# Reading a nanobody interface against an anti-sigma factor antagonist

The starting design is a 120-residue nanobody (VHH) that rests all three of its CDR loops on a mostly helical patch of its target, an anti-sigma factor antagonist from Actinomycetes. Every structure and binding effect described here is computed rather than measured.

Target: MRLKASRCPCHRLSSRIGGAFMPGLTFASQRLPGVTVISVAGEVDETNAGQLDGYLRQCRQLPGEHMVIDLSEVRFLGSAGLRVLLNTHAFARQHGGSLQLGAPHPVLARFLETTQAQSVLRVHATVEQAVVAALREAQISRPSAPEEKVRVASGLGLQQLP

Starting nanobody: QLQLQESGPGLVKPSETLSLTCTVSGGSISSGVFFWGWIRQPPGKGLEWIGHIYGGYSTKYNPSLENRVTISVDTSKNQFSLKLSSVTAADTAVYYCARTDVITGEIEHRGQGTLVTVSS

Backbone model:
């Protein structure tokens, strides 16, 4: 990314606090024009999913923000972490924002494909693709007026239910 | 403890609109981790998915029913509703409201069910 990284003030120091504070999980954030990119590294399970949730909430300055989660250094994300992402996504959608997921390694990508969460979450092969998608959403939501429009690229494919 | 309770008329005339409400306690219908939906079982047949709502705002319907179905919410009462228009005898069934886990795709809770008969 050629843009200078603008770190989220609420979490810059927390990503550098002592390692035992968040065993196996670290965070960083960068603010780009119109998009906040959040990098997650390590493993997300039942014991620390609340820390992921707290970090995402602290980075969110407006309910309608456009956020990208960089998953490239996530070795494991179980159901608890996925529920955090689902709730973050739903909150963003309710307020005109978006959540994009980028660069899940193959094991995590397969996990997402075997759940109904793939039909509501927006997953991209690279962080760059996720950022482009987030910027496109930010452009559409700006004079977005009286009518919300569902787009093919929004990932609404819920055909796995009974 | 989570509970889902269906309510509405048990008898509907042909060509009219079937209207049911599900009252939810012990959970929020705005949750992003569940689908809140309707299924039905015609006498002697299997379950048929009608549709659901996600996150309190996004609906999906069974393609075979989608031109006759509306699912809506009242978040202040923590309720969601089914309207099925232009009913016929083929719409006679036990109707259930249900909560489905987005991750597993399985129905985790159902109401007790309410029989709706379409008859003149």
């Amino acid at each position: 990314m050629r843009l200078k990284a603008s770190r989220c003030p609420c979490h810059r120091l927390s990503s550098r606090i002592g390692g035992a504070f968040m065993p196996g999980l670290t965070f960083a954030s960068q603010r780009l024009p119109g998009v906040t990119v959040i990098s997650v590294a390590g493993e997300v399970d039942e014991t620390n999913a609340g820390q992921l949730d707290g970090y995402l909430r602290q980075c969110r300055q407006l309910p309608g923000e456009h956020m990208v989660i960089d998953l490239s250094e996530v070795r494991f994300l179980g159901s608890a972490g996925l529920r955090v992402l689902l709730n973050t996504h739903a909150f963003a959608r309710q307020h005109g924002g978006s959540l994009q997921l980028g660069a899940p390694h193959p094991v995590l990508a397969r996990f997402l494909e075997t759940t109904q969460a793939q039909s509501v979450l927006r997953v991209h092969a690279t962080v760059e693709q996720a950022v482009v998608a987030a910027l496109r959403e930010a452009q559409i939501s700006r004079p977005s007026a009286p009518e919300e429009k569902v787009r093919v690229a929004s990932g609404l494919g819920l055909q796995q239910l009974p | 403890q989570l509970q889902l309770q269906e309510s509405g008329p048990g008898l509907v005339k042909p060509s009219e609109t079937l209207s049911l409400t599900c009252t939810v306690s012990g959970g929020s219908i705005s949750s992003g981790v569940f689908f809140w939906g309707w299924i039905r079982q015609p006498p002697g047949k299997g379950l048929e998915w009608i549709g659901h709502i996600y996150g309190g705002y996004s609906t999906k319907y069974n393609p075979s029913l989608e031109n006759r179905v509306t699912i809506s919410v009242d978040t202040s009462k923590n309720q969601f509703s089914l309207k099925l228009s232009s009913v016929t005898a083929a719409d006679t069934a036990v109707y259930y409201c249900a909560r489905t886990d987005v991750i597993t795709g399985e129905i985790e809770h159902r109401g007790q069910g309410t029989l709706v008969t379409v008859s003149s």

Numbering runs sequentially along each chain, without an antibody scheme, and all substitutions are in the nanobody.

In CDR1, the Gly32 backbone hydrogen-bonds to target Asn87, and Val33 lies against target Arg83 and Leu86. Phe35 meets target Gln116 and Val120 and, together with Trp49 and His52, touches target Leu161. In CDR2, Tyr54 hydrogen-bonds to the backbone of target Leu86 and contacts target His89 and Val120, while Tyr57 leans on target Arg93 and Gln94. CDR3 supplies a salt bridge from Asp101 to target Arg83 and sets Val102 and Ile103 against target Leu86 and its surroundings.

Each round is compared with the baseline, the best design up to that point.

## Round 1

What happens on changing glycine 32 to threonine and tyrosine 57 to tryptophan? Predicted binding is greatly reduced, and the baseline stays.

Gly32 bonds to target Asn87 and Tyr57 covers target Arg93 and Gln94, but the variant cannot be placed reliably. Both substitutions add bulk, so crowding is plausible, though neither can be blamed alone.

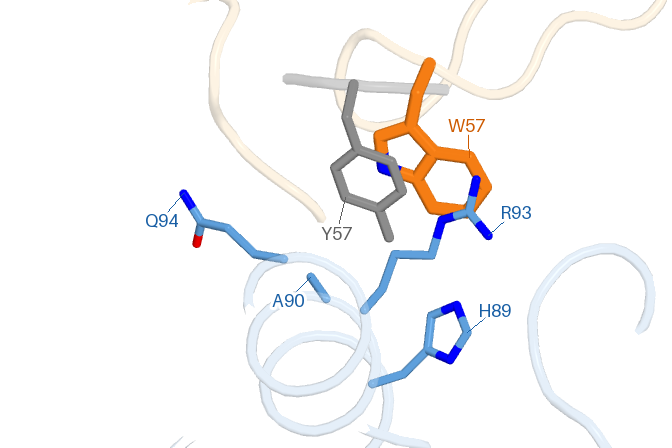
Tyrosine 57 to tryptophan, with the old side chain in gray, the new one in orange, and target His89, Ala90, Arg93 and Gln94 in blue. Each close-up shows one of several predicted models, with close polar atoms joined by dashes; the text follows the consensus of the predictions, so the two can differ.

## Round 2

How does glycine 55 to arginine fare alongside isoleucine 107 to asparagine? The pair underperforms in silico and is dropped.

Gly55 in CDR2 only grazes target Gln94, and Ile107 in CDR3 has no consistent partner. The variant's placement is uncertain, so contacts do not explain the result. Either change might disturb the shape of its loop.

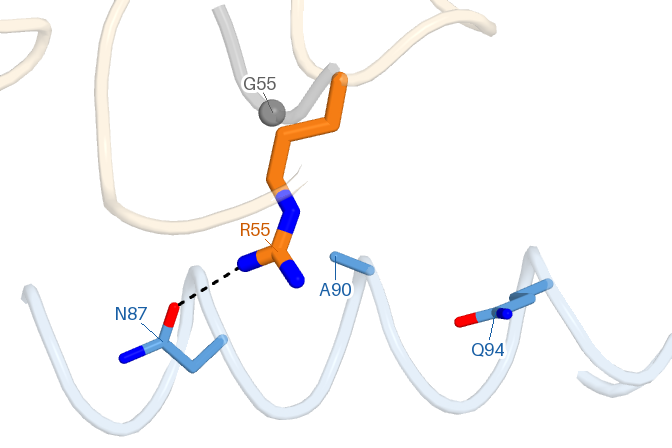
Glycine 55 to arginine, with target Asn87, Ala90 and Gln94.

## Round 3

What about valine 33 to glutamine with isoleucine 103 to arginine? Computed binding goes down sharply, so neither is kept.

Both original side chains touch target Arg83 and Leu86, and Ile103 also reaches target Ser79, Leu82 and Thr115. No dependable binding arrangement emerges afterward. Polar groups probably suit the leucines poorly, and the new arginine may repel target Arg83, but the two substitutions are not separated.

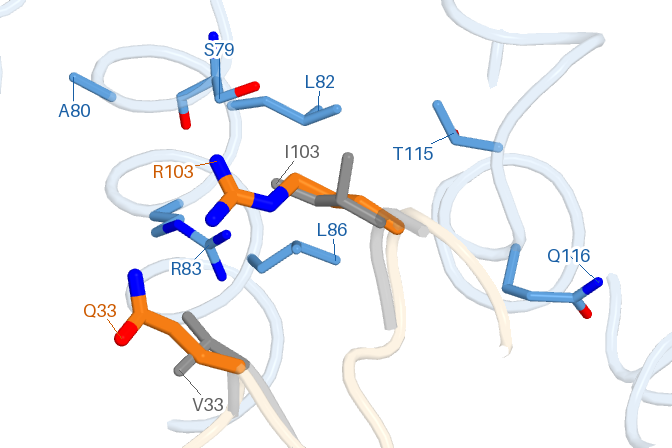
Valine 33 to glutamine and isoleucine 103 to arginine, overlaid on the earlier pose with target residues including Leu82, Arg83 and Leu86.

## Round 4

Does glycine 56 to threonine change the prediction? It is predicted to be deleterious, and the baseline stands.

Gly56 in CDR2 makes no lasting contact, and the variant has no well-defined position on the target. Contacts offer no explanation, although a branched residue may restrict the loop in this sequence context.

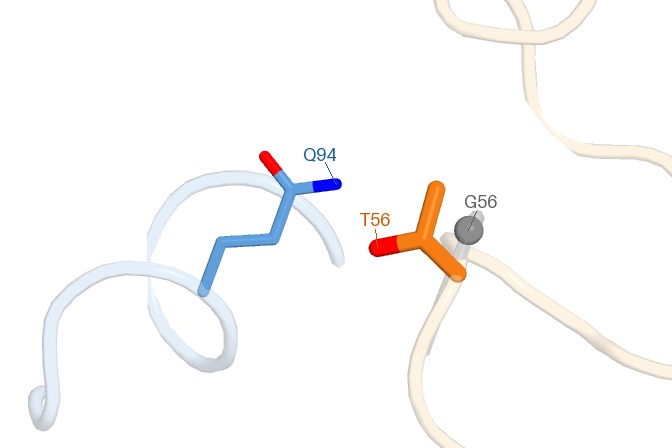
Glycine 56 to threonine, overlaid on the earlier pose with target Gln94.

## Round 5

What follows from histidine 52 to phenylalanine? Predicted binding is reduced, and the substitution is set aside.

His52 in CDR2 rests against target Leu161. Phenylalanine might seem a natural partner for leucine, yet the modelled complex becomes uncertain. One inference is that this position benefits from hydrogen-bonding groups, which the phenyl ring lacks.

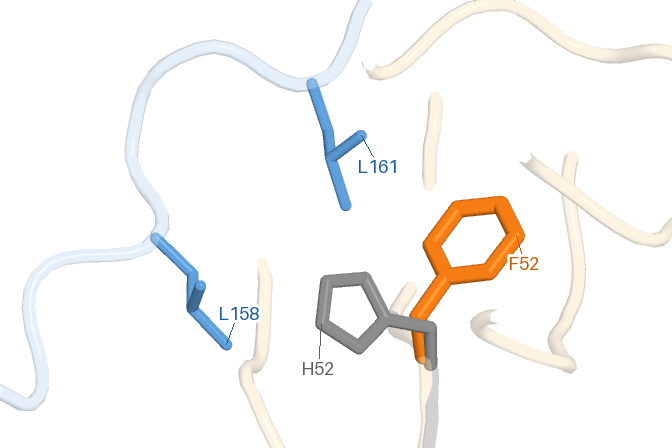
Histidine 52 to phenylalanine, overlaid on the earlier pose with target Leu158 and Leu161.

## Round 6

How do histidine 52 to arginine and glycine 56 to threonine perform together? Predicted binding is greatly improved, and both enter the baseline.

Position 52 trades its contact with target Leu161 for a hydrogen bond to target Ser119, while Thr56 has no regular partner. This variant differs from that of round 4 only by Arg52, so arginine makes the difference when Thr56 is present. Its long side chain and hydrogen-bond donors probably suit the reach to the serine. Whether Thr56 helps alongside it is untested.

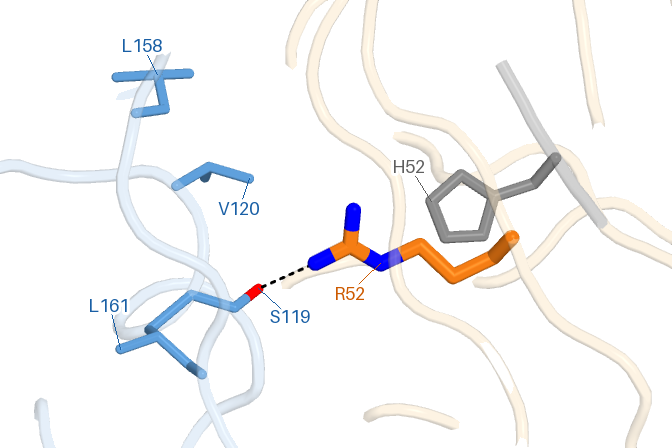
Histidine 52 to arginine, with target Ser119, Val120, Leu158 and Leu161.

## Round 7

What does glycine 32 to leucine do? Computed binding goes down, so glycine stays.

In this baseline, Gly32 lightly brushes target Leu86, Asn87 and Ala90. Leucine settles against target Ala90 and Arg93, and Tyr54 switches from packing to hydrogen bonding with target His89. However, Val33 loses target Arg83, and Val102 loses its backbone bond to target Gln116. The added bulk seems to gain local contact at the expense of the wider fit.

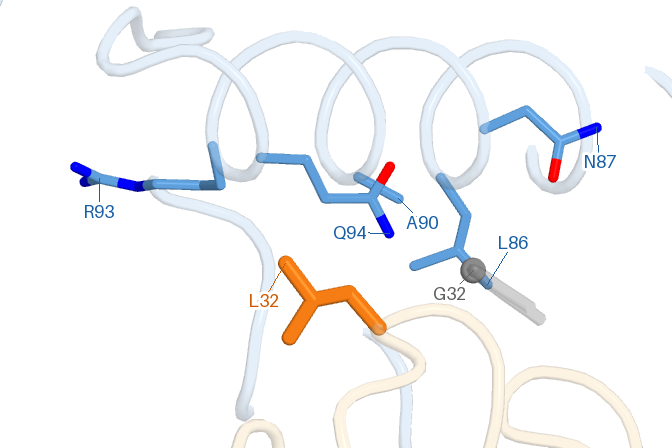
Glycine 32 to leucine, with target Leu86, Asn87, Ala90, Arg93 and Gln94.

## Round 8

What is the effect of phenylalanine 35 to tyrosine plus isoleucine 103 to tyrosine? The combination is predicted to be strongly deleterious and is discarded.

Phe35 lies against target Gln116 and Val120, and Ile103 fits among target Ser79, Leu82, Arg83, Leu86 and Thr115. The variant finds no convincing placement. Burying a hydroxyl at 35 or fitting a large ring at 103 could each be costly.

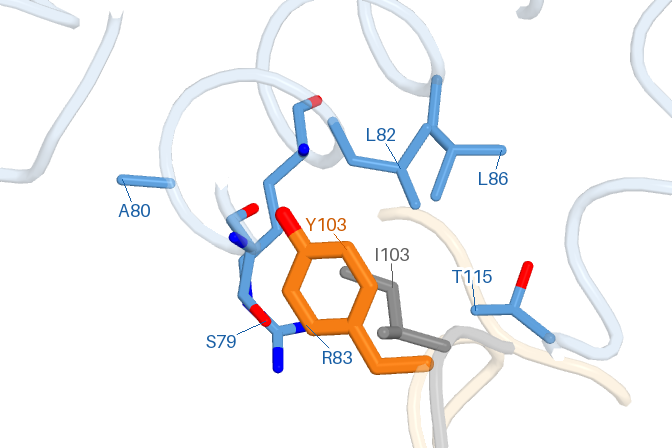
Isoleucine 103 to tyrosine, overlaid on the earlier pose with target residues including Ser79, Leu82, Arg83 and Leu86.

## Round 9

Does lysine 60 to valine matter? The variant underperforms in silico, leaving the baseline as it is.

Neither side chain at this CDR2 position keeps contact with the target. Elsewhere, Val102 gains packing against target Gln116 but loses a backbone hydrogen bond to target Ala117. The effect appears indirect, and its cause is unclear.

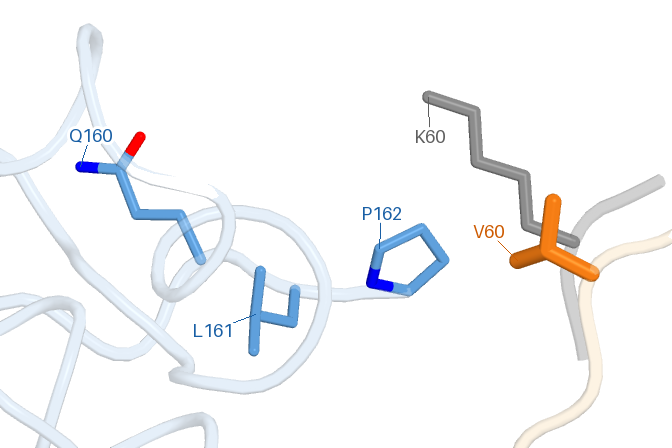
Lysine 60 to valine, with target Gln160, Leu161 and Pro162.

## Round 10

How does the design respond to valine 33 to alanine? Predicted binding is reduced, and valine is retained.

Packing against target Arg83 and Leu86 gives way to a backbone hydrogen bond to target Asn87. Nanobody Ser31 also bonds to that asparagine and Val102 gains contact with target Gln116, but Arg52 loses its bond to target Ser119. The new contacts apparently cannot make up for that bond and valine's nonpolar surface.

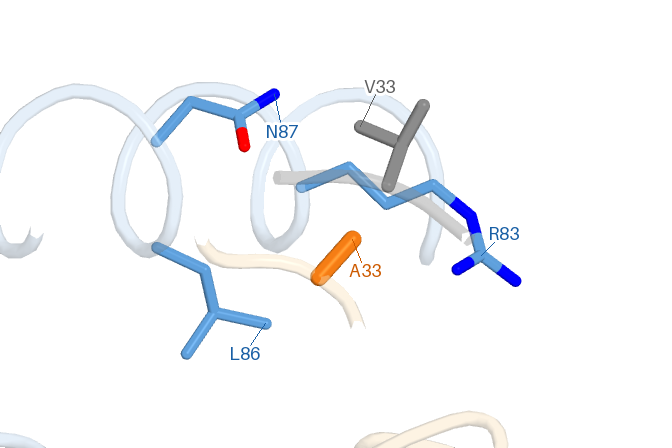
Valine 33 to alanine, with target Arg83, Leu86 and Asn87.

## Round 11

What comes of serine 58 to aspartate? Computed binding goes up, and Asp58 joins the baseline.

Both residues only skim target Ser119 and Val120, so the contacts do not account for the gain. The negative charge might help organize CDR2, which also carries Arg52 and Lys60, but that is conjecture.

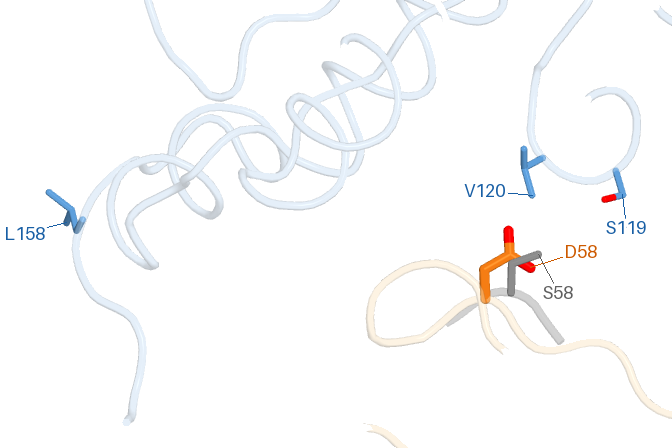
Serine 58 to aspartate, with target Ser119, Val120 and Leu158.

## Round 12

How does glycine 32 to methionine compare? It underperforms by a wide margin in silico and is not kept.

The Gly32 backbone bonds to target Asn87, whereas the methionine variant cannot be positioned with confidence. Taken with the threonine and leucine variants, this suggests that the site needs glycine's small size or its backbone freedom.

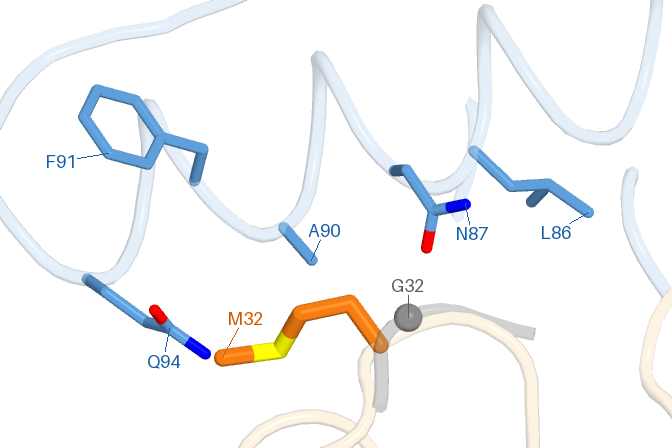
Glycine 32 to methionine, overlaid on the earlier pose with target residues including Leu86, Asn87 and Ala90.

## Round 13

What happens with valine 102 to threonine? Predicted binding is much reduced, so the baseline holds.

Val102 presses against target Leu86 and Ala117 and forms backbone bonds with target Gln116 and Ala117. Threonine keeps only the last bond. Val33 moves from target Arg83 to target Asn87, Tyr54 picks up target Ala90, and Ile103 gains a backbone bond to target Gln116. Threonine has nearly valine's shape, so the likely cost is placing a hydroxyl where a methyl group meets nonpolar surface.

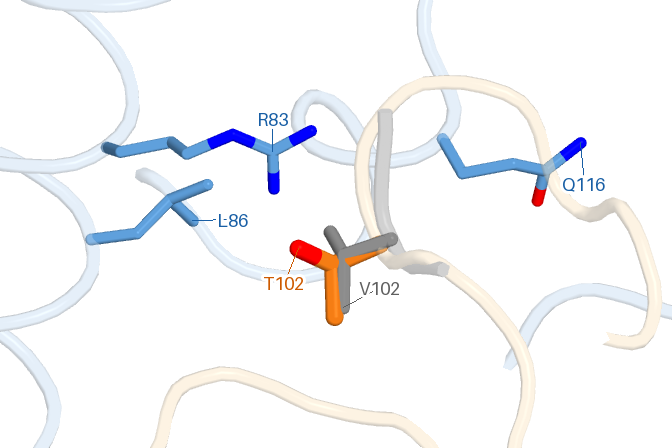
Valine 102 to threonine, with the old binder overlaid on the new pose and target Arg83, Leu86 and Gln116.

## Round 14

Where does valine 33 to glycine lead? Computed binding goes down steeply, and valine stays.

Valine's firm contact with target Arg83 and Leu86 dwindles to a faint touch on those residues and target Asn87. Alanine carries a predicted penalty and glycine a large one, consistent with a need for nonpolar bulk here.

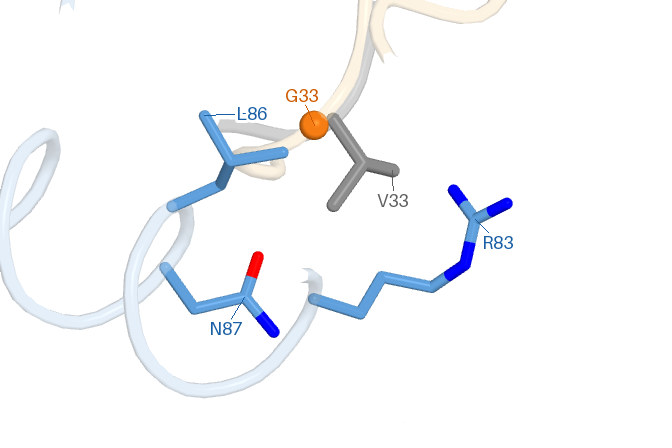
Valine 33 to glycine, with target Arg83, Leu86 and Asn87.

## Round 15

What results from tyrosine 57 to glycine? The substitution is predicted to be beneficial and is carried forward.

Tyr57 leans on target Arg93, while glycine has no stable contact. Its neighbors gain, however: Tyr54 now meets target Ala90, and Thr56 meets target Ala90 and Arg93. Removing the ring may let CDR2 settle against the helix, a reading compatible with the tryptophan-containing variant of round 1.

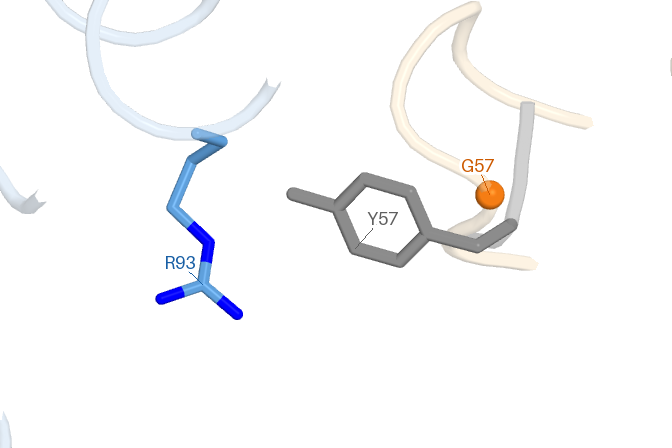
Tyrosine 57 to glycine, with target Arg93.

## Round 16

How does tyrosine 54 to valine fare? It is predicted to be highly deleterious, and tyrosine is retained.

Tyr54 hydrogen-bonds to the backbone of target Leu86 and lies against target His89, Ala90 and Val120. Valine scarcely reaches target Val120, and the nanobody shifts position. The short side chain probably cannot replace either the ring's surface or the hydroxyl's bond.

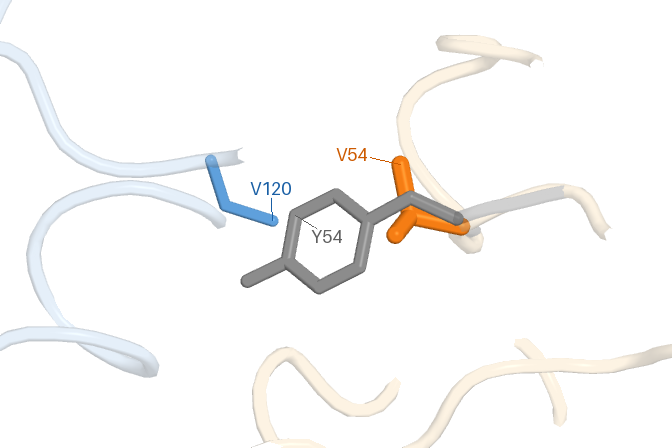
Tyrosine 54 to valine, with the old binder overlaid on the new pose and target Val120.

## The resulting design

The best design overall comes from round 15. It carries histidine 52 to arginine, glycine 56 to threonine, tyrosine 57 to glycine and serine 58 to aspartate, all in CDR2. It far outperforms the start in silico, with a confidently predicted interface.

Final nanobody: QLQLQESGPGLVKPSETLSLTCTVSGGSISSGVFFWGWIRQPPGKGLEWIGRIYGTGDTKYNPSLENRVTISVDTSKNQFSLKLSSVTAADTAVYYCARTDVITGEIEHRGQGTLVTVSS

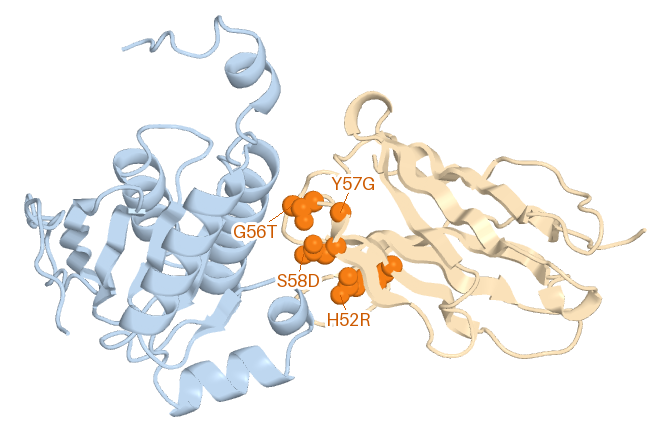
The whole final complex, with the target in pale blue, the binder in pale orange and side chains that differ from the start as orange spheres.

## What this target wants from a binder

The predictions favor a nonpolar cluster around target Leu86, built from nanobody Val33, Val102 and Ile103, with the rings of Phe35 and Tyr54 against target Val120. Polar links surround it: Tyr54 to the target Leu86 backbone, Arg52 to target Ser119, and the backbones of Ser30, Gly32 and Val102 to target Gln94, Asn87 and Gln116, respectively. The salt bridge from Asp101 to target Arg83 persists, though no substitution tests it.

In CDR2, the predictions favor a long hydrogen-bond donor at 52, aspartate at 58, and glycine at 57, alongside which Thr56 reaches target Ala90 and Arg93.

They disfavor enlarging Gly32, shrinking Val33 or Tyr54, making Val102 polar, and placing phenylalanine at 52 or valine at 60. Charged or aromatic replacements for Ile103 also look risky, although that evidence comes only from paired substitutions. A new contact is worth judging by what the rest of the modelled interface gives up to make it.